# Side-chain replacements in a minibinder against HitA

The target, the bacterial protein HitA: MDNCIFCKIAAKEIPAQTVYEDGEMVCFKDINPAAPLHLLLIPKVHFDSLAHAAPEHQPLLGKMMLKVPEIAKASGLTDGFKTLINTGKGGGQEVFHLHIHIMGTPV

The starting design, a minibinder of 93 residues: NYSEKELKEIKKIFYKKRKEIKEDLIEEGFELLEKKQEPPLFGINENTGTPFLGFRYKVRYKGEKYYLYFFLMIYKENGELVIKMKPFVQKLQ

This is the structural model for those sequences.
């Protein structure tokens, strides 16, 4: 997906402040944060939104959700954090590559 | 590869360029839609050691909305600091 900023970040064509990465996902700091800490967790495979998820994405989505609290804790969000997925234009999604917002105030 | 003093100088170069880019966008007719200016993201590329500054603007231009991303990078070339810019346009729906 050459016209997707998150695909380019996952491919390391655009630099990011990465806090976690494995073979299937990457988590990096939002460059326009809405909280004292604002992270974006994305799959390396592109699909537009949660509404575009298919059965083959089930293992990946499960892994991503379990990684959220690990990333949050490692980033200092030990007193709780917000996890948000905006889905579609009506749900406030502006970049159409699935992403999970992880937001909070590090302790 | 860069001292604390050099990184401070690099940040000044980056921030001056960011200001120039914003002024150019306004002059070219881009309408900035975000009311609050967030600090840009400064980082060091882990693979290359290259300092970078990332920032974006949410804009309206000719009736359409975009995120305009800018990634500024500094390289040492023949003992001189060379700034490069990589823009990216994401049309919003």
């Amino acid at each position: 997906m050459d016209n997707c900023i998150f695909c380019k970040i996952a491919a390391k064509e655009i630099p990011a402040q990465t806090v976690y990465e494995d073979g299937e996902m990457v988590c990096f700091k939002d460059i326009n944060p809405a909280a004292p800490l604002h992270l974006l967790l994305i799959p390396k495979v592109h699909f537009d939104s949660l509404a575009h998820a298919a059965p083959e994405h089930q293992p990946l989505l499960g892994k991503m959700m379990l990684k959220v609290p690990e990333i949050a804790k490692a980033s200092g969000l030990t007193d709780g954090f917000k996890t948000l997925i905006n889905t579609g234009k009506g749900g406030g999604q502006e970049v159409f590559h699935l992403h999970i917002h992880i937001m909070g105030t590090p302790v | 590869n860069y001292s604390e003093k050099e990184l401070k100088e690099i940040k000044k170069i980056f921030y001056k360029k960011r200001k120039e880019i914003k002024e150019d966008l306004i002059e070219e007719g881009f309408e900035l839609l975000e009311k609050k200016q967030e600090p840009p993201l400064f980082g060091i590329n882990e693979n290359t050691g290259t300092p970078f500054l990332g920032f974006r603007y949410k804009v309206r231009y000719k009736g359409e909305k975009y995120y305009l991303y800018f990634f500024l990078m500094i390289y040492k070339e023949n003992g001189e600091l060379v700034i490069k810019m990589k823009p990216f346009v994401q049309k919003l729906q």

The binder lays four strands across HitA. The site includes a nonpolar patch formed by target Ile5, which lies in a helix, and the loop residues Ile14, Pro15 and Ile31. Polar groups, including target Asn32 and Glu94, project from the surrounding loops. All structures and binding effects described here are computed, and none is measured. Each step starts from the best design so far and is compared with it.

1. Lys58Leu replaces a lysine in the binder's second strand that forms a salt bridge with target Glu94. The variant's predicted affinity is lower than that of the starting design. No reliable binding arrangement emerges, so its contacts are unknown. Leucine cannot pair with a carboxylate, and the lost charge is the likely cost.

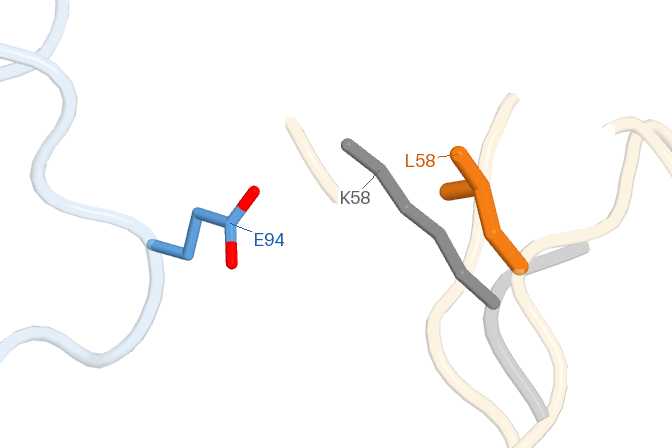
Lys58Leu beside target Glu94, with the old side chain in gray, the new one in orange and the target in blue. Here and below, any dashes link polar atoms that lie close in one sampled model; only those that persist from model to model count as bonds in the text.

2. Phe88Leu alters a fourth-strand residue whose ring rests against target Asn3, Cys4, Ile5, Lys8 and Ile14. Following this replacement, predicted binding is greatly reduced, and the binder cannot be placed with confidence. Leucine is still hydrophobic, but it probably lacks the broad, flat surface needed to cover this area.

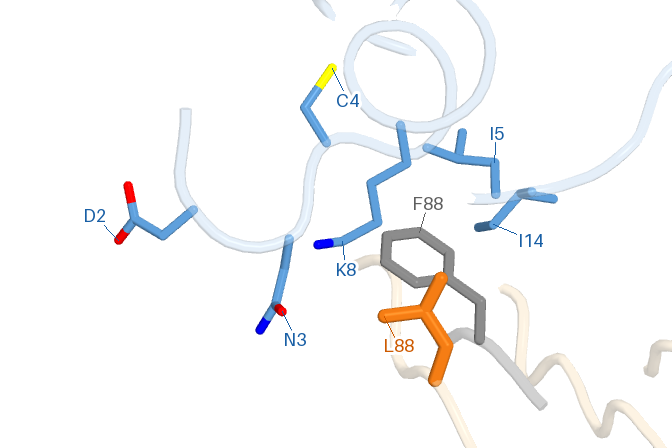
Phe88Leu with target Asp2, Asn3, Cys4, Ile5, Lys8 and Ile14.

3. Phe71Gln/Leu92Met changes a third-strand ring that lies on target Ile5, Ile14 and Pro15, together with a loop leucine touching target Glu94. Checked in silico, the pair looks like a large downgrade, and the geometry of the complex is uncertain. A polar amide plausibly suits the nonpolar patch poorly, although the methionine may also contribute.

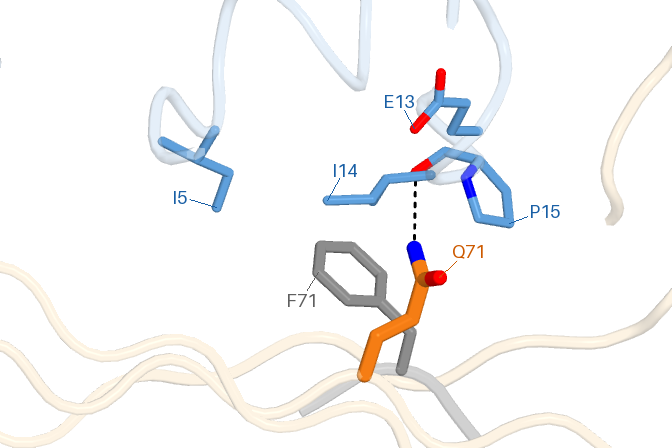
Phe71Gln with target Ile5, Glu13, Ile14 and Pro15.

4. Phe42Tyr/Leu92Tyr replaces a first-strand residue that only grazes target Gln17 and the loop leucine next to target Glu94. The variant's computed affinity appears far lower than that of the best design so far. There is no dependable model of its contacts, and either the added hydroxyl at binder position 42 or the larger side chain at 92 could be responsible.

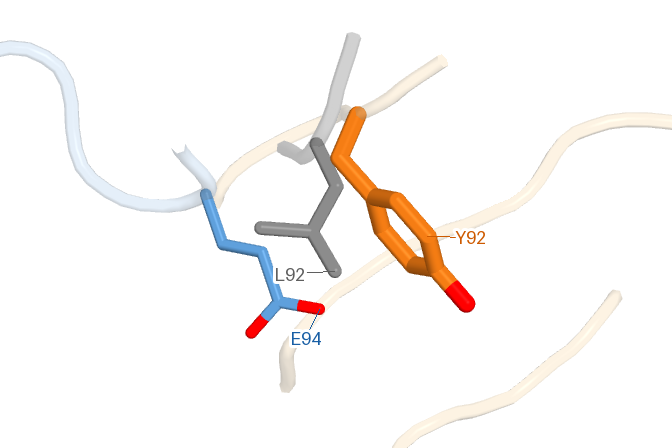
Leu92Tyr beside target Glu94.

5. Phe52Tyr/Phe71Leu alters the second-strand ring covering target Pro15 and Ala16 and the third-strand ring covering target Ile5, Ile14 and Pro15. Following these replacements, modelled binding is sharply reduced, with no well-defined placement. Burying a hydroxyl or shrinking a hydrophobic side chain could each spoil the fit around target Pro15, and this step does not separate the two.

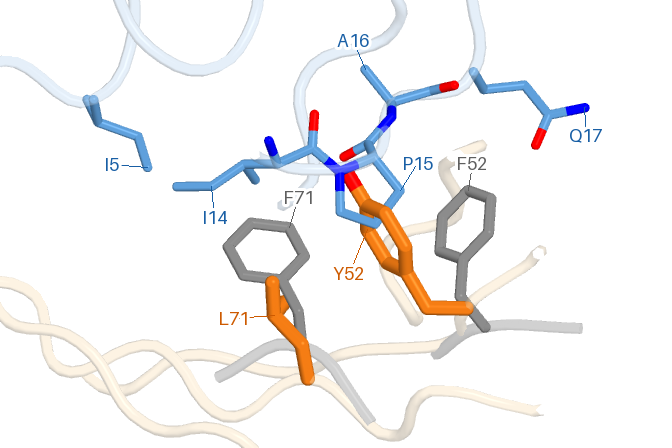
Phe52Tyr/Phe71Leu, laid onto the earlier design's pose, with target Ile5, Ile14, Pro15, Ala16 and Gln17.

6. Tyr67Asn/Leu92Asn replaces a third-strand tyrosine that hydrogen-bonds to target Glu94 and lies against it and Val95, along with the leucine that also meets Glu94. Assessed in silico, this looks like a downgrade, and the binding arrangement is unresolved. The loss of nonpolar surface may matter, as may asparagine's low preference for strands, but neither replacement is isolated.

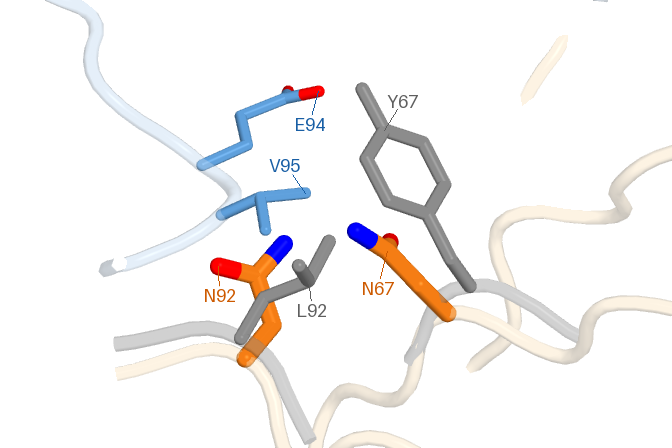
Tyr67Asn/Leu92Asn with target Glu94 and Val95.

7. Phe71Ala/Gln93Ile removes the ring over target Ile5, Ile14 and Pro15 and changes the binder's terminal residue, which brushes target Lys89 and Phe96. Predicted affinity is lower than that of the best design so far, still the starting sequence. The new contacts cannot be assigned. Alanine presumably leaves the nonpolar patch poorly covered, though the effect of the isoleucine is unknown.

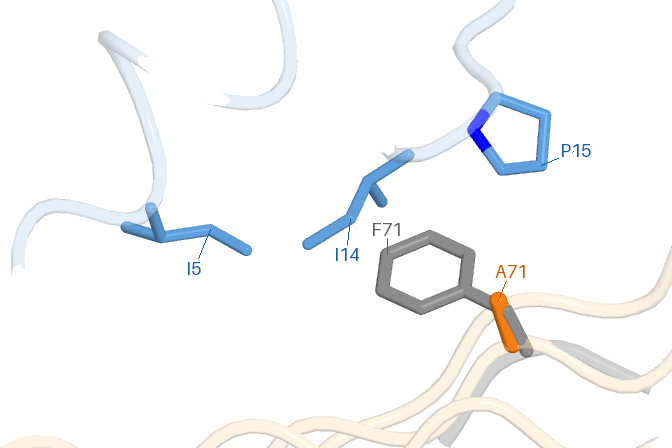
Phe71Ala with target Ile5, Ile14 and Pro15.

8. Glu38Arg reverses the charge of a binder loop residue that touches target Asn32. Following the replacement, predicted binding is enhanced, and the variant becomes the best design so far. The arginine lies along target Asn32, Pro33 and Ala34 and hydrogen-bonds to the backbone of Asn32 and Pro33. It probably helps because its guanidinium group can donate hydrogen bonds to carbonyl oxygens, which glutamate cannot. Elsewhere, bonds appear to target Gln17 and Glu94, while binder Tyr67 loses touch with target Val95.

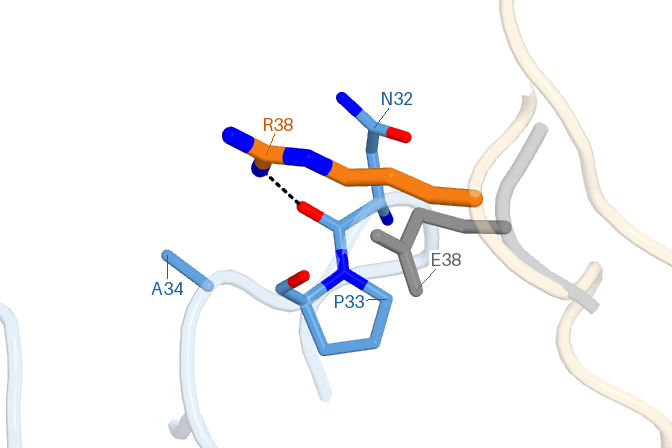
Glu38Arg with target Asn32, Pro33 and Ala34.

9. Gly54Leu/Tyr69Phe adds a side chain to a second-strand glycine that scarcely reaches target Ile31, and removes the hydroxyl from a third-strand tyrosine resting on target Ile5 and Ile31. Checked computationally, the pair looks like a downgrade. The leucine contacts target Ile14, Pro15 and Ile31, while the phenylalanine keeps only Ile5. The binder shifts, and its Arg38 loses the bond to target Asn32. The added bulk may displace the sheet, although the missing hydroxyl could also matter.

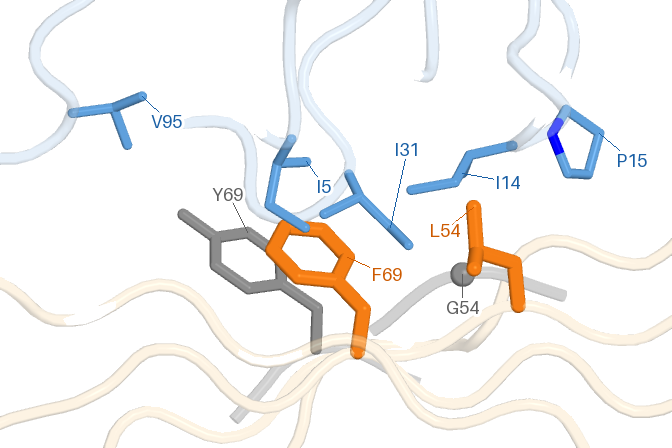
Gly54Leu/Tyr69Phe with target Ile5, Ile14, Pro15, Ile31 and Val95.

10. Leu92His changes a loop residue that now makes only glancing contact with target Glu94. Predicted affinity seems about the same as that of the best design so far, and leucine stays. The histidine just reaches target Lys89. Binder Arg56 trades its contact with target Asn32 for a salt bridge to target Glu94, while binder Gln90 loses its bond to that glutamate's backbone. Position 92 appears peripheral in this design.

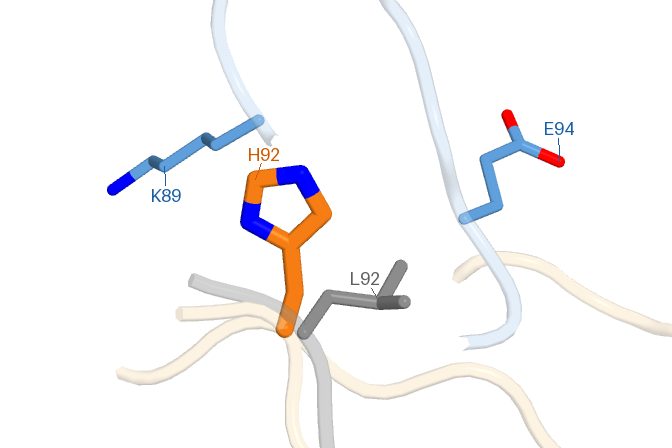
Leu92His with target Lys89 and Glu94.

11. Arg56His replaces a second-strand arginine lying against target Asn32. Following this replacement, computed binding is greatly reduced. The histidine nevertheless contacts target Ile31 and hydrogen-bonds to Asn32, and the binder's backbone gains bonds to both. Bonds to the backbone of target Pro33 and Glu94 disappear, as does a contact with target Pro15. These exchanges do not explain so large a drop, which may reflect the loss of a long, positive side chain near target Glu94.

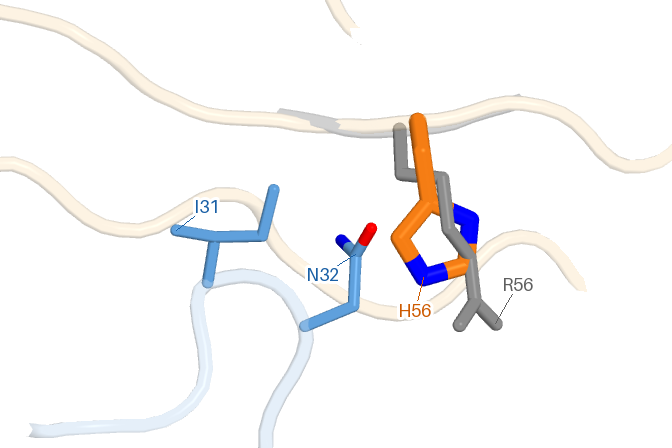
Arg56His with target Ile31 and Asn32.

12. Val89Leu enlarges a fourth-strand residue with no consistent target contact. In silico, the result looks like a wash, and valine is retained. Leucine makes no lasting contact either. Contacts elsewhere are both gained and lost, and the neutral outcome is consistent with a side chain outside the interface.

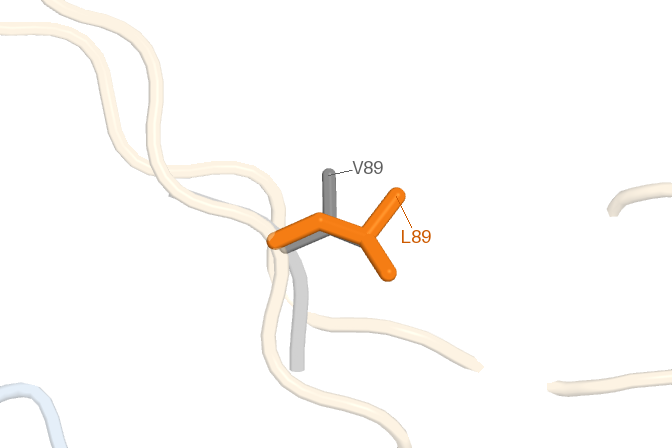
Val89Leu, with no target residue near enough to be drawn.

13. Arg38Met replaces the loop arginine that runs along target Asn32, Pro33 and Ala34 and bonds to the backbone there. The variant's predicted affinity is lower than that of the best design so far. Methionine still touches target Asn32 and Pro33, but the hydrogen bonds and the Ala34 contact are gone. A long, flexible side chain thus seems insufficient without the guanidinium group.

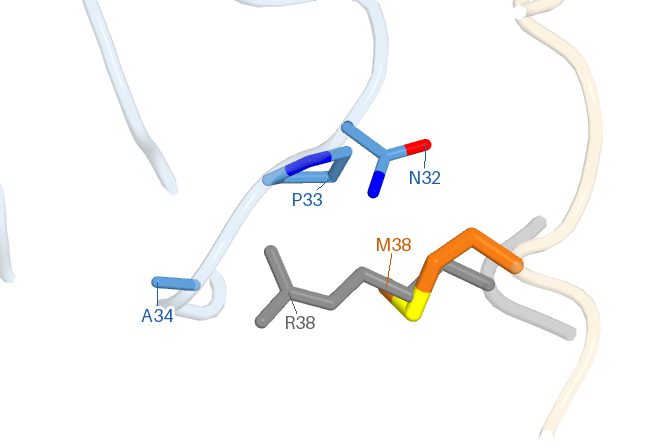
Arg38Met with target Asn32, Pro33 and Ala34.

14. Tyr67Leu replaces the third-strand tyrosine that rests against target Glu94 and hydrogen-bonds to it. Following the replacement, modelled binding is enhanced, and leucine is carried forward with Arg38. It makes little contact with target Glu94, which gains a salt bridge from binder Arg56. Binder Asn45 also meets target Pro15, and the backbone of binder Gln93 bonds to target Lys89, although binder Arg38 loses its bond to target Pro33. Leucine may leave room for the charge pair while preserving a nonpolar character that the asparagine of step 6 lacks.

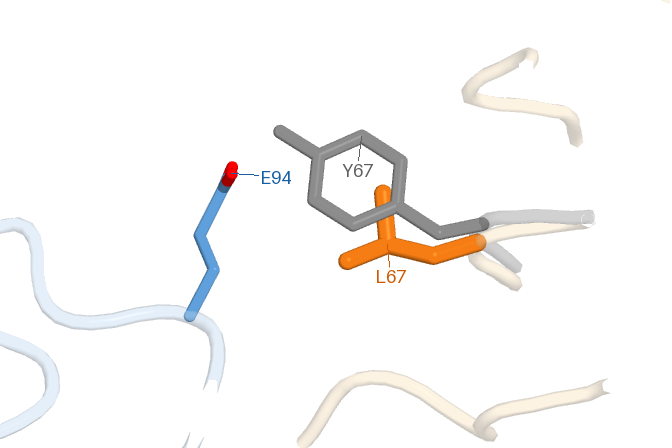
Tyr67Leu beside target Glu94.

15. Ile44Tyr/Glu46Ser changes a first-strand residue whose backbone bonds to target Gln17 and a loop residue touching target Thr18. Checked in silico, the pair looks like an upgrade, and both are kept. The tyrosine preserves the backbone bond. The serine forms a main-chain hydrogen bond with the backbone of target Ala16 and also bonds to the backbone of Thr18, while binder Asn47 reaches target Lys12. A smaller residue may let the loop approach more closely, but the credit belongs to the pair.

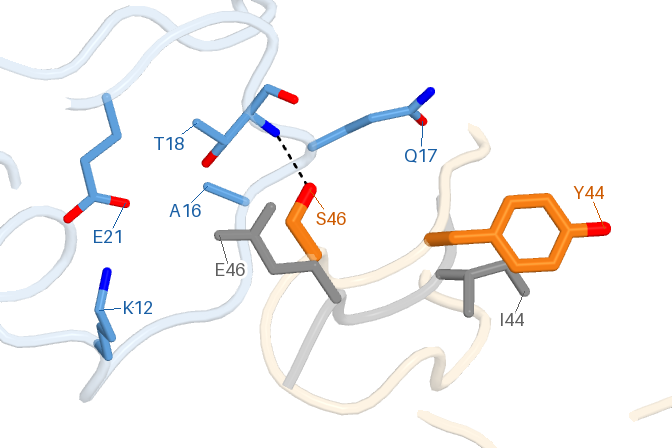
Ile44Tyr/Glu46Ser with target Lys12, Ala16, Gln17, Thr18 and Glu21.

16. Gln93Arg replaces the terminal glutamine, which lightly touches target Lys89. Computed affinity appears about equal to that of the best design so far, so glutamine stays. The arginine forms a salt bridge with target Asp48 and lies against target Phe96. Such contacts may yield little at a chain end, where ordering a mobile residue carries a cost.

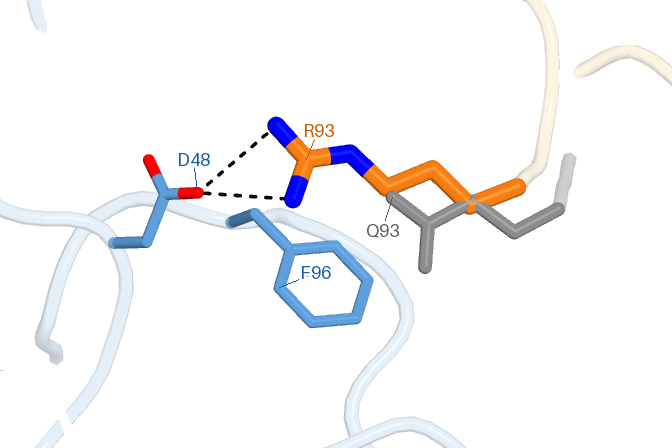
Gln93Arg with target Asp48 and Phe96.

17. Gln93Glu puts an acid in place of the same glutamine, at the edge of contact with target Lys89. Following this replacement, predicted binding is essentially unaltered, and it is not adopted. The glutamate bonds to target Lys89 through its own backbone. With either charge tolerated, this side chain probably contributes little.

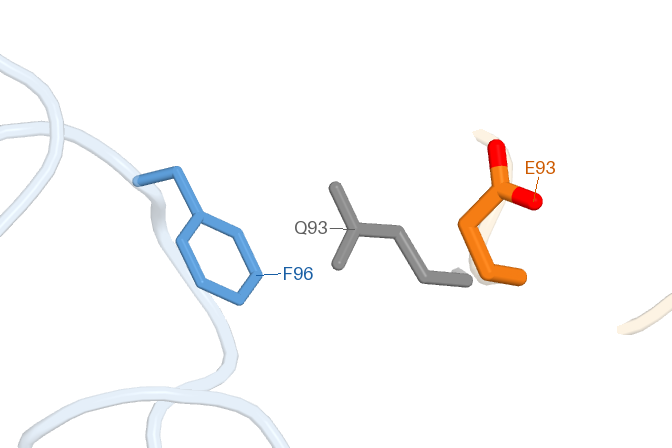
Gln93Glu beside target Phe96.

18. Tyr69Lys replaces the third-strand ring that contacts target Ile5 and Ile31. Evaluated in silico, it looks like a large downgrade, and no trustworthy placement remains. The likely reason is that lysine removes the aromatic surface and brings a charge against nonpolar side chains that cannot compensate for it.

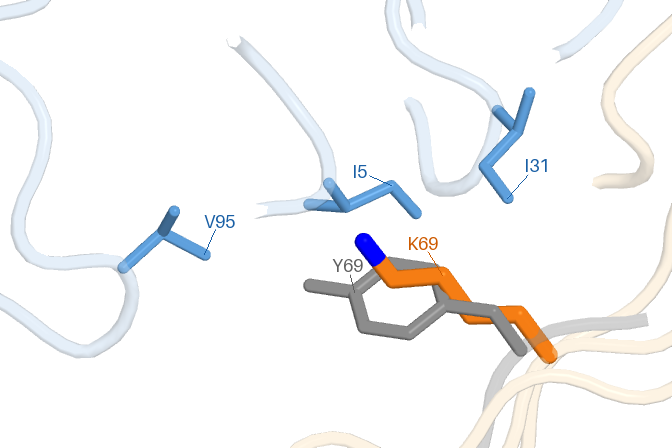
Tyr69Lys, laid onto the earlier design's pose, with target Ile5, Ile31 and Val95.

The best design overall is that of step 15: NYSEKELKEIKKIFYKKRKEIKEDLIEEGFELLEKKQRPPLFGYNSNTGTPFLGFRYKVRYKGEKYLLYFFLMIYKENGELVIKMKPFVQKLQ

It carries Glu38Arg/Ile44Tyr/Glu46Ser/Tyr67Leu. Its interface is modelled with confidence, and it is predicted to bind far better than the starting design.

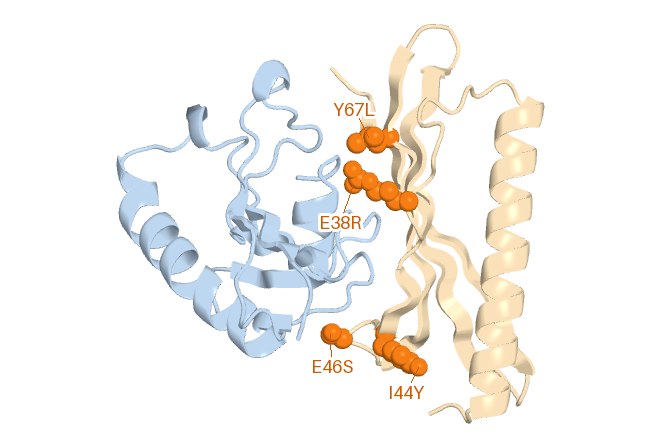
The whole final complex, with HitA in pale blue, the binder in pale orange and the side chains that differ from the start as orange spheres.

The predictions favor a binder that covers HitA's nonpolar patch with aromatic side chains. Single replacements support binder Phe88, over target Ile5 and Ile14, and binder Tyr69, over target Ile5 and Ile31. Binder Phe52 and Phe71, around target Pro15, also seem worth keeping, although the evidence comes only from paired replacements.

Around this patch, the predictions favor arginine at binder position 38 to bond with the backbone of target Asn32. They also favor the positive charges of binder Arg56 and Lys58 beside target Glu94, with leucine rather than tyrosine at binder position 67. Binder Tyr44 and Ser46 are favored together, along the target segment from Ala16 to Thr18. Binder positions 89, 92 and 93 tolerate the single replacements tried.

The changes to avoid are those that shrink the central rings or make them polar, remove the positive charges near target Glu94, or combine bulk at binder position 54 with loss of the hydroxyl at 69. Extra contacts alone are a poor guide, since several variants gain them without any predicted gain in affinity.